Design review of a minibinder against a putative anti-sigma-factor antagonist

The starting design was an 89-residue minibinder set against a putative anti-sigma-factor antagonist from Mycobacteriaceae, or possibly one domain of that protein. All structures and binding outcomes here came from prediction, and none was measured.

Target sequence: MCRQLATVVTVDGVIDEINLDRLTALALRFVIPEKPYILDLSHVESFATHAVSLLSAIDERCYHRDVEWALIAGEPVRRALQNCTMTFPLADSVPDAMHEFAERLEERRRLLPLLTKKTA

Starting design: QSSSSIKVRVIFFFDVEGASEEELLEEFSRLFSRIANVMGLSAEEAERLRRRMLAAARYALNSGSPYAFLPIDVDADDDEEERRRRRQR

In silico complex, binder last:
């Protein structure tokens, strides 16, 4: 019954033009197919508007790998997103994101027979 | 030269509820190679990770926690710092 519940990538410090590409590459490595992913930027001290490309990259990777993901945004990240037309799956905390993943999985299990009843 | 003042940590969460130590060892063996491959670990790094994963699981079982946590620092800048130090010699 032991299984990986989630992978959490946590970033502390300043995200700027010099570290953005390396950070993006590192974060993308841990998007594991079929495993929930959490990007925790709540401890990031500074986040430039162009660094939203990190979030877009994670979102695209998660979409292609069928990975549910969540973003834990601190104040600097929330501020950068105010003028962004893209939406990301925000959560308030790692425990909240994990709880939400578990609830969605349980709801899918209850709904799957109803959605496939064409064979009943 | 910009500051590399970011720290990246990857934390793996595992559900250990109701597991015996033997079940954890078997499950971690199956999951371990997948995690090590994703991280691109050397054989030495992979062995260190395996030992840390087992220690985290044992700690969780002894404390009554249903979850184990394994934080790993993955800042590749450590390799760049090591190369700079070697060049100074």
């Amino acid at each position: 019954m032991c299984r990986q519940l989630a992978t959490v990538v946590t970033v502390d410090g300043v995200i700027d033009e010099i570290n953005l590409d390396r950070l993006t590459a590192l974060a993308l490595r841990f998007v594991i197919p079929e495993k929930p992913y959490i990007l925790d930027l709540s401890h990031v001290e500074s986040f430039a508007t162009h660094a939203v490309s990190l979030l877009s990259a994670i979102d695209e990777r998660c979409y292609h790998r069928d990975v549910e993901w969540a973003l834990i945004a601190g104040e600097p990240v929330r501020r950068a997103l105010q003028n962004c037309t893209m939406t990301f799956p925000l959560a308030d905390s790692v425990p909240d994101a994990m709880h939400e993943f578990a609830e969605r999985l349980e709801e899918r299990r209850r709904l799957l027979p109803l959605l496939t009843k064409k064979t009943a | 030269q910009s500051s590399s003042s970011i720290k990246v940590r990857v934390i793996f969460f595992f559900d250990v509820e109701g597991a015996s130590e033997e079940e954890l060892l078997e499950e971690f063996s199956r999951l371990f190679s997948r995690i090590a491959n994703v991280m691109g670990l050397s054989a030495e790094e992979a062995e260190r990770l395996r030992r840390r994963m087992l220690a985290a699981a044992r700690y969780a079982l002894n404390s009554g926690s249903p979850y184990a946590f394994l934080p790993i620092d993955v800042d590749a800048d450590d390799d760049e710092e090591e190369r700079r130090r070697r060049r100074q010699r």

The binder's first strand lay alongside a target strand, with backbone hydrogen bonds from binder K7, R9, I11, F13 and D15 to the target stretch between D12 and R3. Binder I6, V8, V10 and F12 reached toward the target helix bearing L23, L26 and F30, while binder F13 met target V8, V94 and M98. The binder's first helix ran from target C2 at one end to target R29 and F30 at the other. Binder Y67 rested against target L5, and binder D77 formed a salt bridge with target R22.

Each trial was compared with the template, meaning the best design up to that point. Mutations always refer to the binder.

Trial 1. E27M replaced a first-helix glutamate that lay against target C2. Predicted binding after the mutation was essentially unchanged. Methionine kept that contact, and binder R34 gained one with target I32. The charge at position 27 appeared dispensable, and the starting design remained the template.

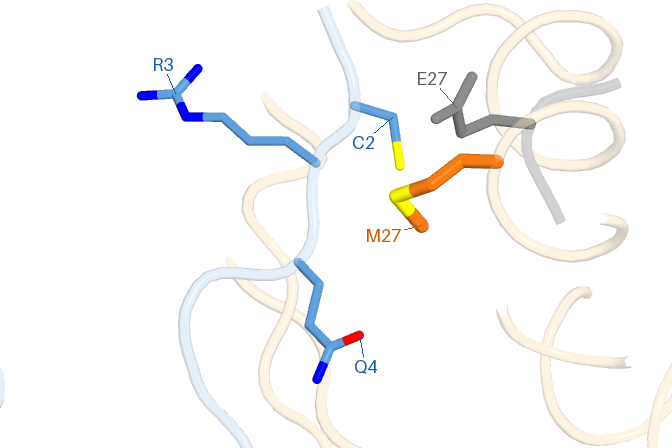
E27M beside target C2, R3 and Q4, with the old binder laid onto the new pose; the old side chain is gray, the new one orange and the target's residues blue. Only one of the repeated predictions is pictured each time, with dashes for its possible hydrogen bonds; the description keeps to bonds found in a majority of the models.

Trial 2. L24M, E27D and M39N were made together. L24 and E27 had both touched target C2, while M39 had touched target F30 and hydrogen-bonded through its backbone to target R29. Under this variant, the modelled interaction was about the same. M24 and D27 stayed against target C2, with D27 adding a hydrogen bond to its backbone. N39 bonded to the backbone of target R29 but left target F30, which binder I35 now reached. Gains and losses may have cancelled, and the template was kept.

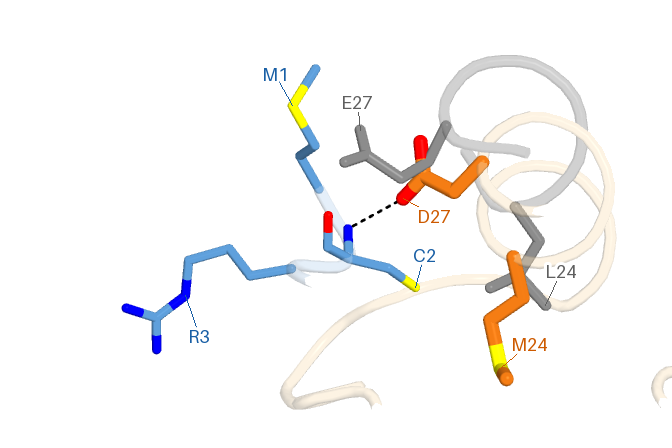
E27D and L24M near target M1, C2 and R3, with the old binder laid onto the new pose.

Trial 3. I6Y was paired with F28V. I6, at the start of the first strand, had touched target V14, N19 and L23; F28, in the first helix, had no consistent target contact. The pair was predicted to be roughly neutral for binding. Tyrosine retained target N19 and L23 but lost V14, and V28 made no lasting contact either. The larger ring seemed to be accommodated without adding anything, and neither mutation was adopted.

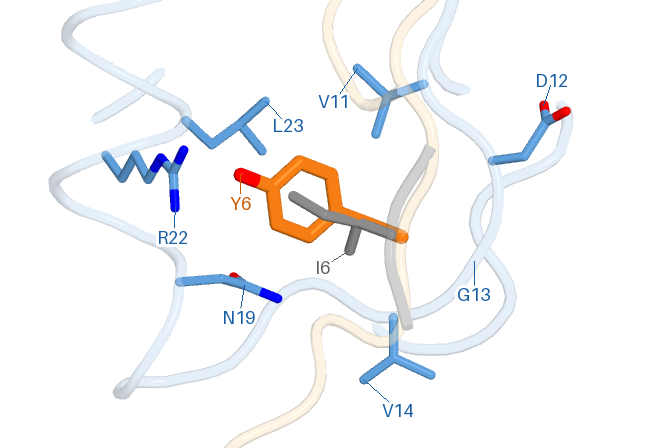
I6Y among target V11, D12, G13, V14, N19, R22 and L23.

Trial 4. V38I lengthened a first-helix side chain that sat against target R29 and F30. After the mutation, the predicted affinity was higher. Isoleucine kept both contacts, its backbone hydrogen-bonded to target R29, and binder R34 touched target I32. The extra methylene probably filled the space beside the aromatic ring and the arginine's aliphatic stem more fully. This variant became the template.

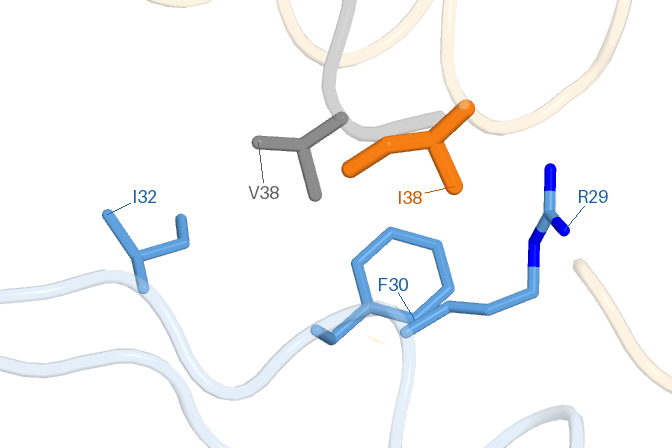
V38I with target R29, F30 and I32.

Trial 5. L24W put a large aromatic residue in place of the leucine touching target C2. The variant was computed to be a worse binder than the template. Tryptophan still touched that cysteine, so the contacts did not explain the loss. Since methionine had been tolerated here in trial 2, the rigid indole may have been too bulky. L24 was retained.

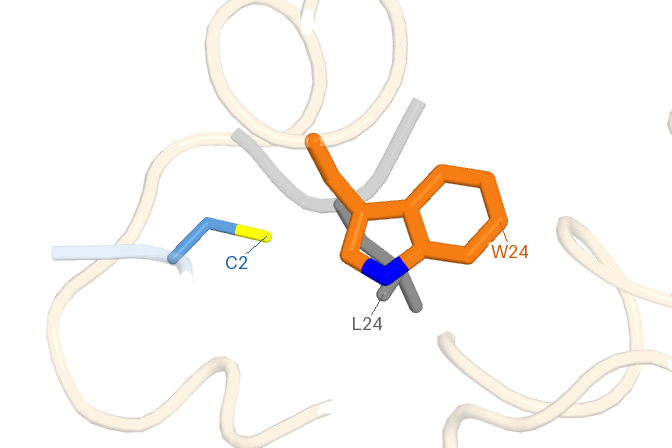
L24W next to target C2.

Trial 6. K7R, L31I and A76P were combined. K7 had shared a backbone hydrogen bond with target D12, L31 in the first helix had grazed target Q4, and A76 in a loop had grazed target R22. Predicted binding after these mutations improved. R7 kept the backbone bond, I31 stayed lightly against target Q4, and P76 brushed target L26 as well as R22. Proline may have stiffened the loop, but the contacts changed little and no mutation could be credited individually. All three entered the template.

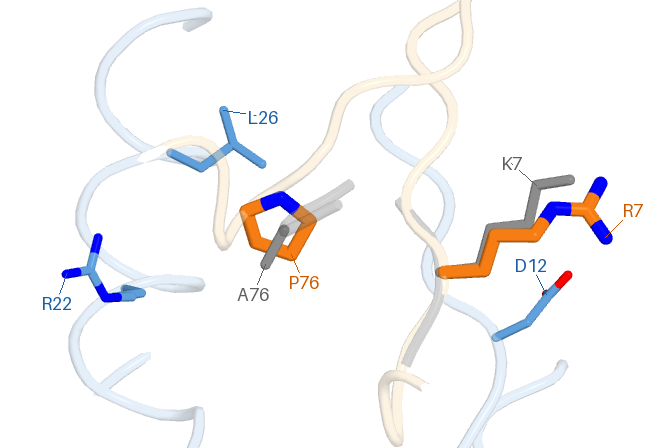
K7R and A76P with target D12, R22 and L26.

Trial 7. N37E and G40Y altered a first-helix residue and a loop residue just beyond the helix, neither of which had a persistent target contact. Under this variant, interaction with the target was predicted to be favoured. E37 still made no steady contact, and Y40 only skimmed target R29. An aromatic ring can lie favourably against arginine, and glutamate suits a helix better than asparagine, but either explanation was conjecture because the two were never separated. Both were carried forward.

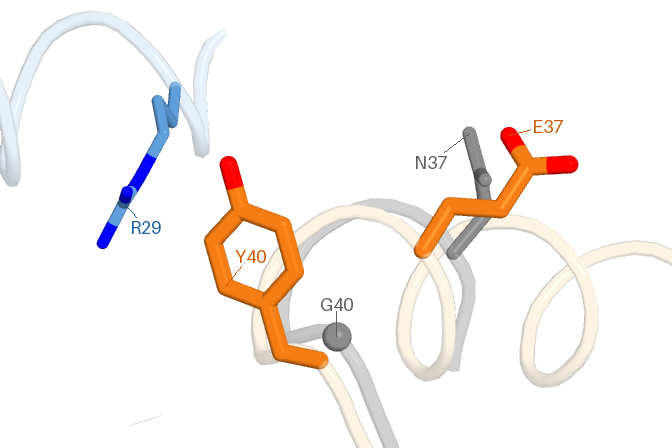
G40Y and N37E near target R29.

Trial 8. S5G was made with F13Y. S5, in the loop before the first strand, had hydrogen-bonded to target N19 and the backbone of target V14. F13 had paired with the backbone of target L5 and A6, with its ring against target V8 and M98. The combination was modelled as destabilizing for binding. G5 kept only the backbone link to target V14, and Y13 lost target L5 and M98. Binder D15 also switched its backbone partner from target R3 to Q4, suggesting a disturbed end to the strand pairing. Both mutations were discarded.

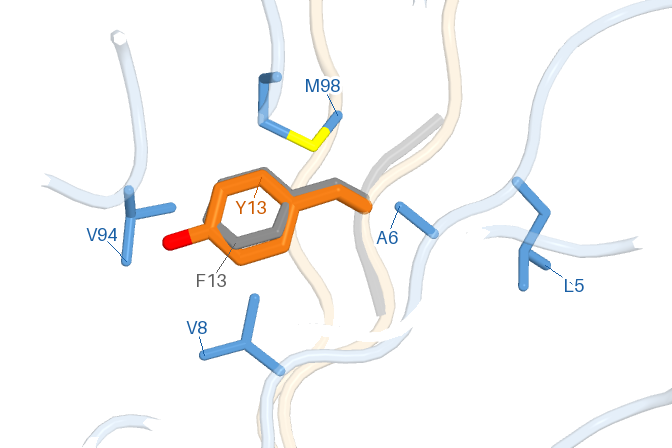
F13Y with target L5, A6, V8, V94 and M98.

Trial 9. I6L, I11Y and F13Y all fell in the first strand. In this template I6 nestled among target V11, G13, V14, I15, N19 and L23, I11 was backbone-paired with target V8, and F13 sat as in trial 8. After these mutations, the predicted affinity was much lower. L6 reached only target N19. Y11 kept its backbone bond and leaned on target V8, while Y13 touched target V94 and M98 but lost L5 and V8. Binder F12 also lost target F30. Replacing two β-branched residues may have loosened the strand, though the blame could not be divided. The template stood.

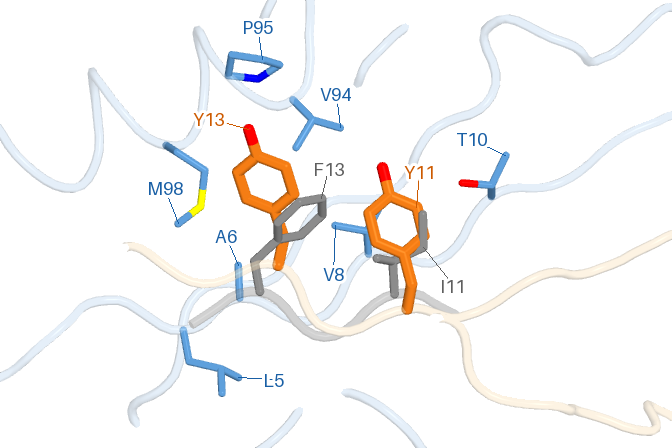
F13Y and I11Y with target L5, A6, V8, T10, V94, P95 and M98.

Trial 10. F13Y was tested alone, adding a hydroxyl to the ring that lay against target V8 and M98. The variant was predicted to bind worse than the template. As in trial 8, Y13 lost target M98 and the backbone bond to target L5, and binder F14 moved from target R3 and Q4 to L5. A polar hydroxyl was probably unwelcome in this hydrophobic patch. F13 was kept.

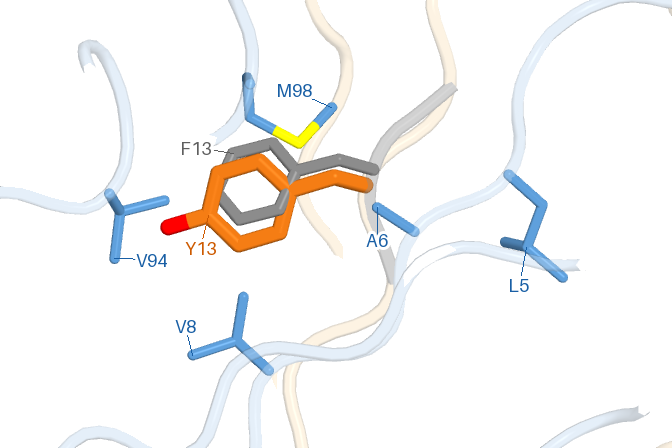
F13Y alongside target L5, A6, V8, V94 and M98.

Trial 11. S5G on its own removed the serine hydroxyl from a residue bonded to target V14 and N19. Computed binding after the mutation was about unchanged. Glycine preserved the backbone bond to target V14, and the backbone of binder S4 picked up target N19, perhaps compensating. This pointed to F13Y as the liability in trial 8. The template stayed as it was.

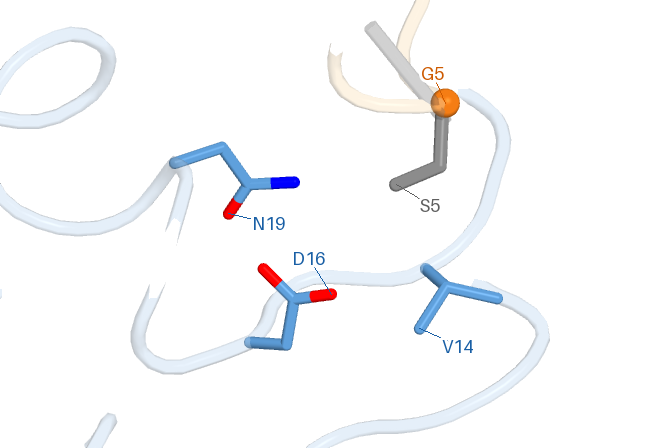
S5G near target V14, D16 and N19.

Trial 12. S2P and A56L accompanied F13Y. Neither S2, near the N-terminus, nor A56, in the second helix, held a regular target contact in the template; F13 touched target L5, A6, V8 and M98. Under this variant, the modelled interaction was disfavoured. P2 and L56 gained no regular contacts, and binder E23 and F28 lost their hold on target M1 and C2, respectively. Y13 kept all of the phenylalanine's contacts this time, so its cost may have come more from burying the hydroxyl than from any particular broken contact. None of the three was adopted.

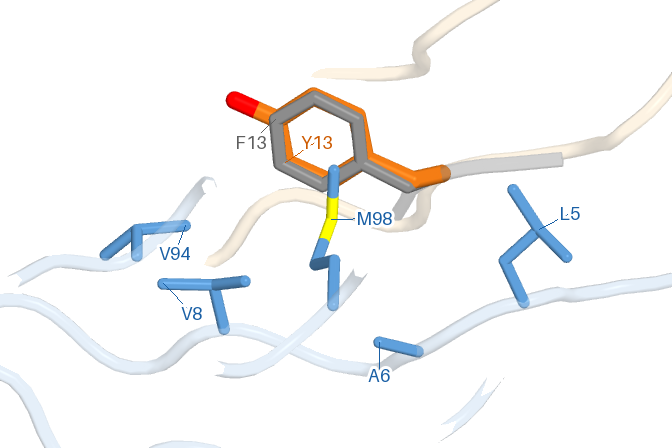
F13Y and the surrounding target L5, A6, V8, V94 and M98.

Trial 13. I11E, F13Y and Y67E were made together. I11 had been backbone-paired with target V8, F13 had lain against target V8 and M98, and Y67, on the second strand, had covered target L5. The set was predicted to be strongly destabilizing for binding. All three positions kept their partners, although binder S5 lost its backbone pairing with target V14. Placing two carboxylates and a hydroxyl near a largely nonpolar surface seemed a likelier cause than that distant change. The template was retained.

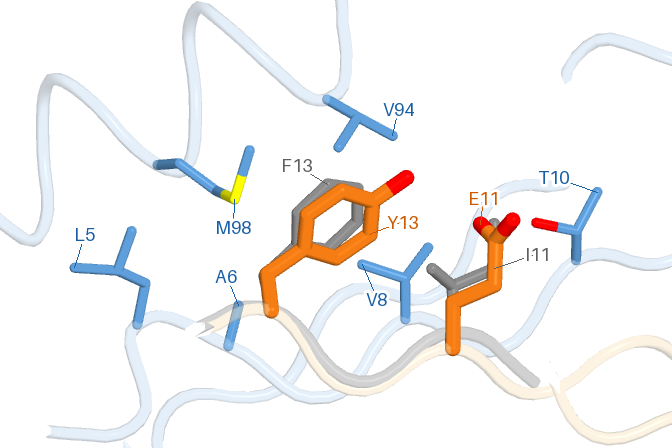
F13Y and I11E with target L5, A6, V8, T10, V94 and M98.

Trial 14. Y67E alone exchanged the aromatic ring against target L5 for a carboxylate. After the mutation, the expected affinity was lower. E67 left target L5 and only grazed target M98, while binder F13 lost its backbone bond to target L5. Glutamate was presumably poor cover for the leucine, even when it stayed in contact as in trial 13. Y67 remained.

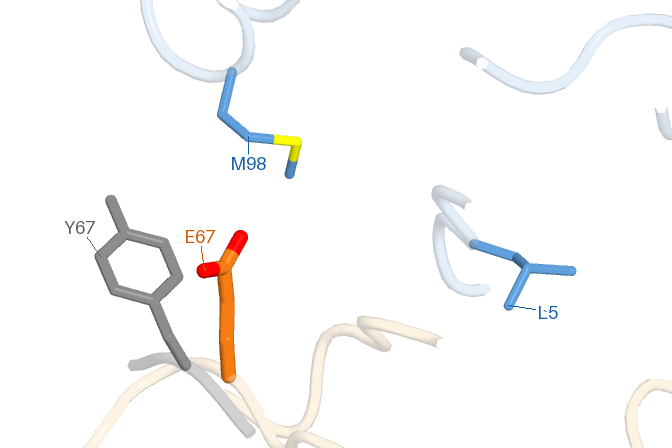
Y67E with target L5 and M98.

Trial 15. I11E and F13Y changed neighbouring side chains on one face of the first strand, where I11 had paired with target V8 and F13 had touched target L5, A6, V8 and M98. The variant was predicted to be a far worse binder than the template. Both positions kept their contacts, while binder E23 and F28 again lost target M1 and C2. The drop exceeded that of F13Y alone, implicating the glutamate, and the pair was dropped.

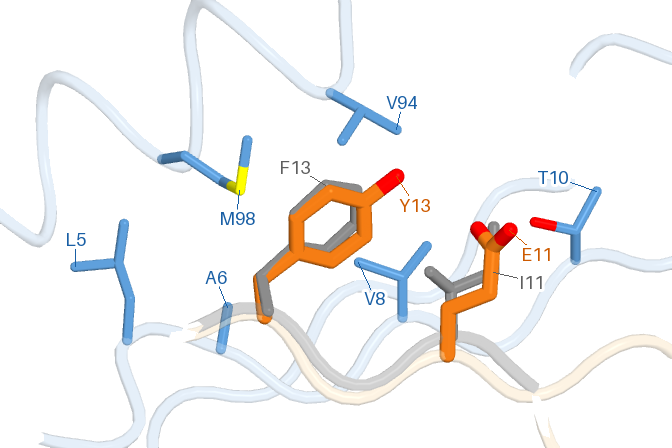
F13Y and I11E beside target L5, A6, V8, T10, V94 and M98.

Trial 16. I11E was made by itself, at the mid-strand residue whose backbone paired with target V8. Predicted binding after the mutation was greatly reduced. The backbone bond survived, and the contacts offered no explanation. Isoleucine strongly favours a β-strand, so glutamate may have weakened the binder's strand or brought charge too close to the nonpolar target V8. This mutation alone was enough to give a large loss like those of trials 13 and 15, and I11 was kept.

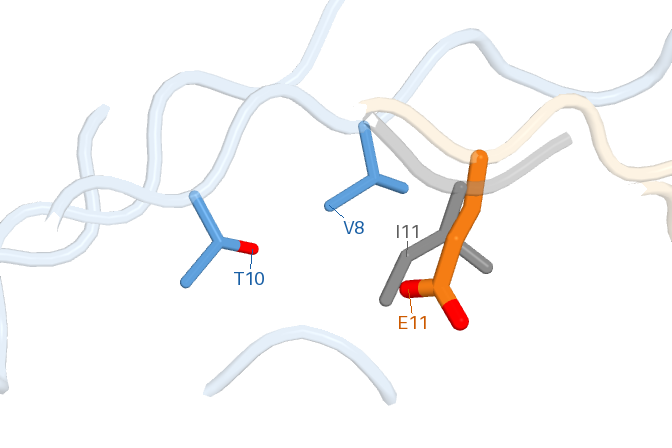
I11E near target V8 and T10.

The best design overall came from trial 7 and carried K7R, L31I, N37E, V38I, G40Y and A76P. It was predicted to bind far better than the starting design, and its modelled interface was a confident one.

Final design: QSSSSIRVRVIFFFDVEGASEEELLEEFSRIFSRIAEIMYLSAEEAERLRRRMLAAARYALNSGSPYAFLPIDVDPDDDEEERRRRRQR

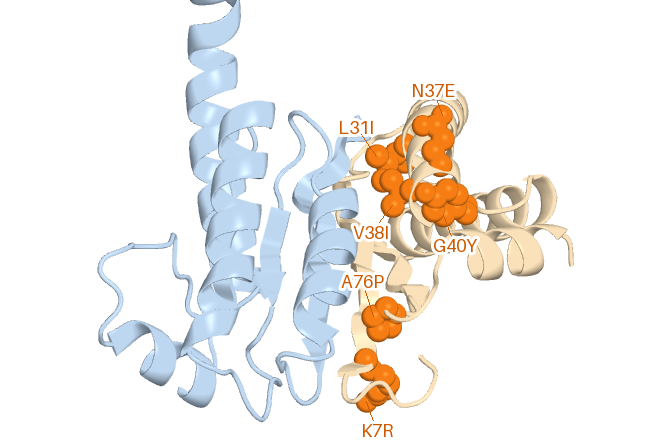
The final complex, with the target in pale blue, the binder in pale orange and the side chains that differ from the start as orange spheres.

For this target, the predictions favoured extended strand pairing from binder S5 to D15, supported by hydrophobic side chains. They preferred isoleucine at binder position 11, phenylalanine at 13 against target V8 and M98, and tyrosine at 67 over target L5. Binder V10, F12, I38, M39 and V74 surrounded target F30, and isoleucine in place of valine at 38 was the only gain traced to a single mutation. R7, I31 and P76 were favoured as one group, and E37 and Y40 as another. Binder I6 was broadly engaged, though tyrosine had been tolerated there in an earlier template, and positions 5 and 27 accepted the substitutions tried. The predictions argued most strongly against glutamate at 11, and also against glutamate at 67, tyrosine at 13 and tryptophan at 24 beside target C2.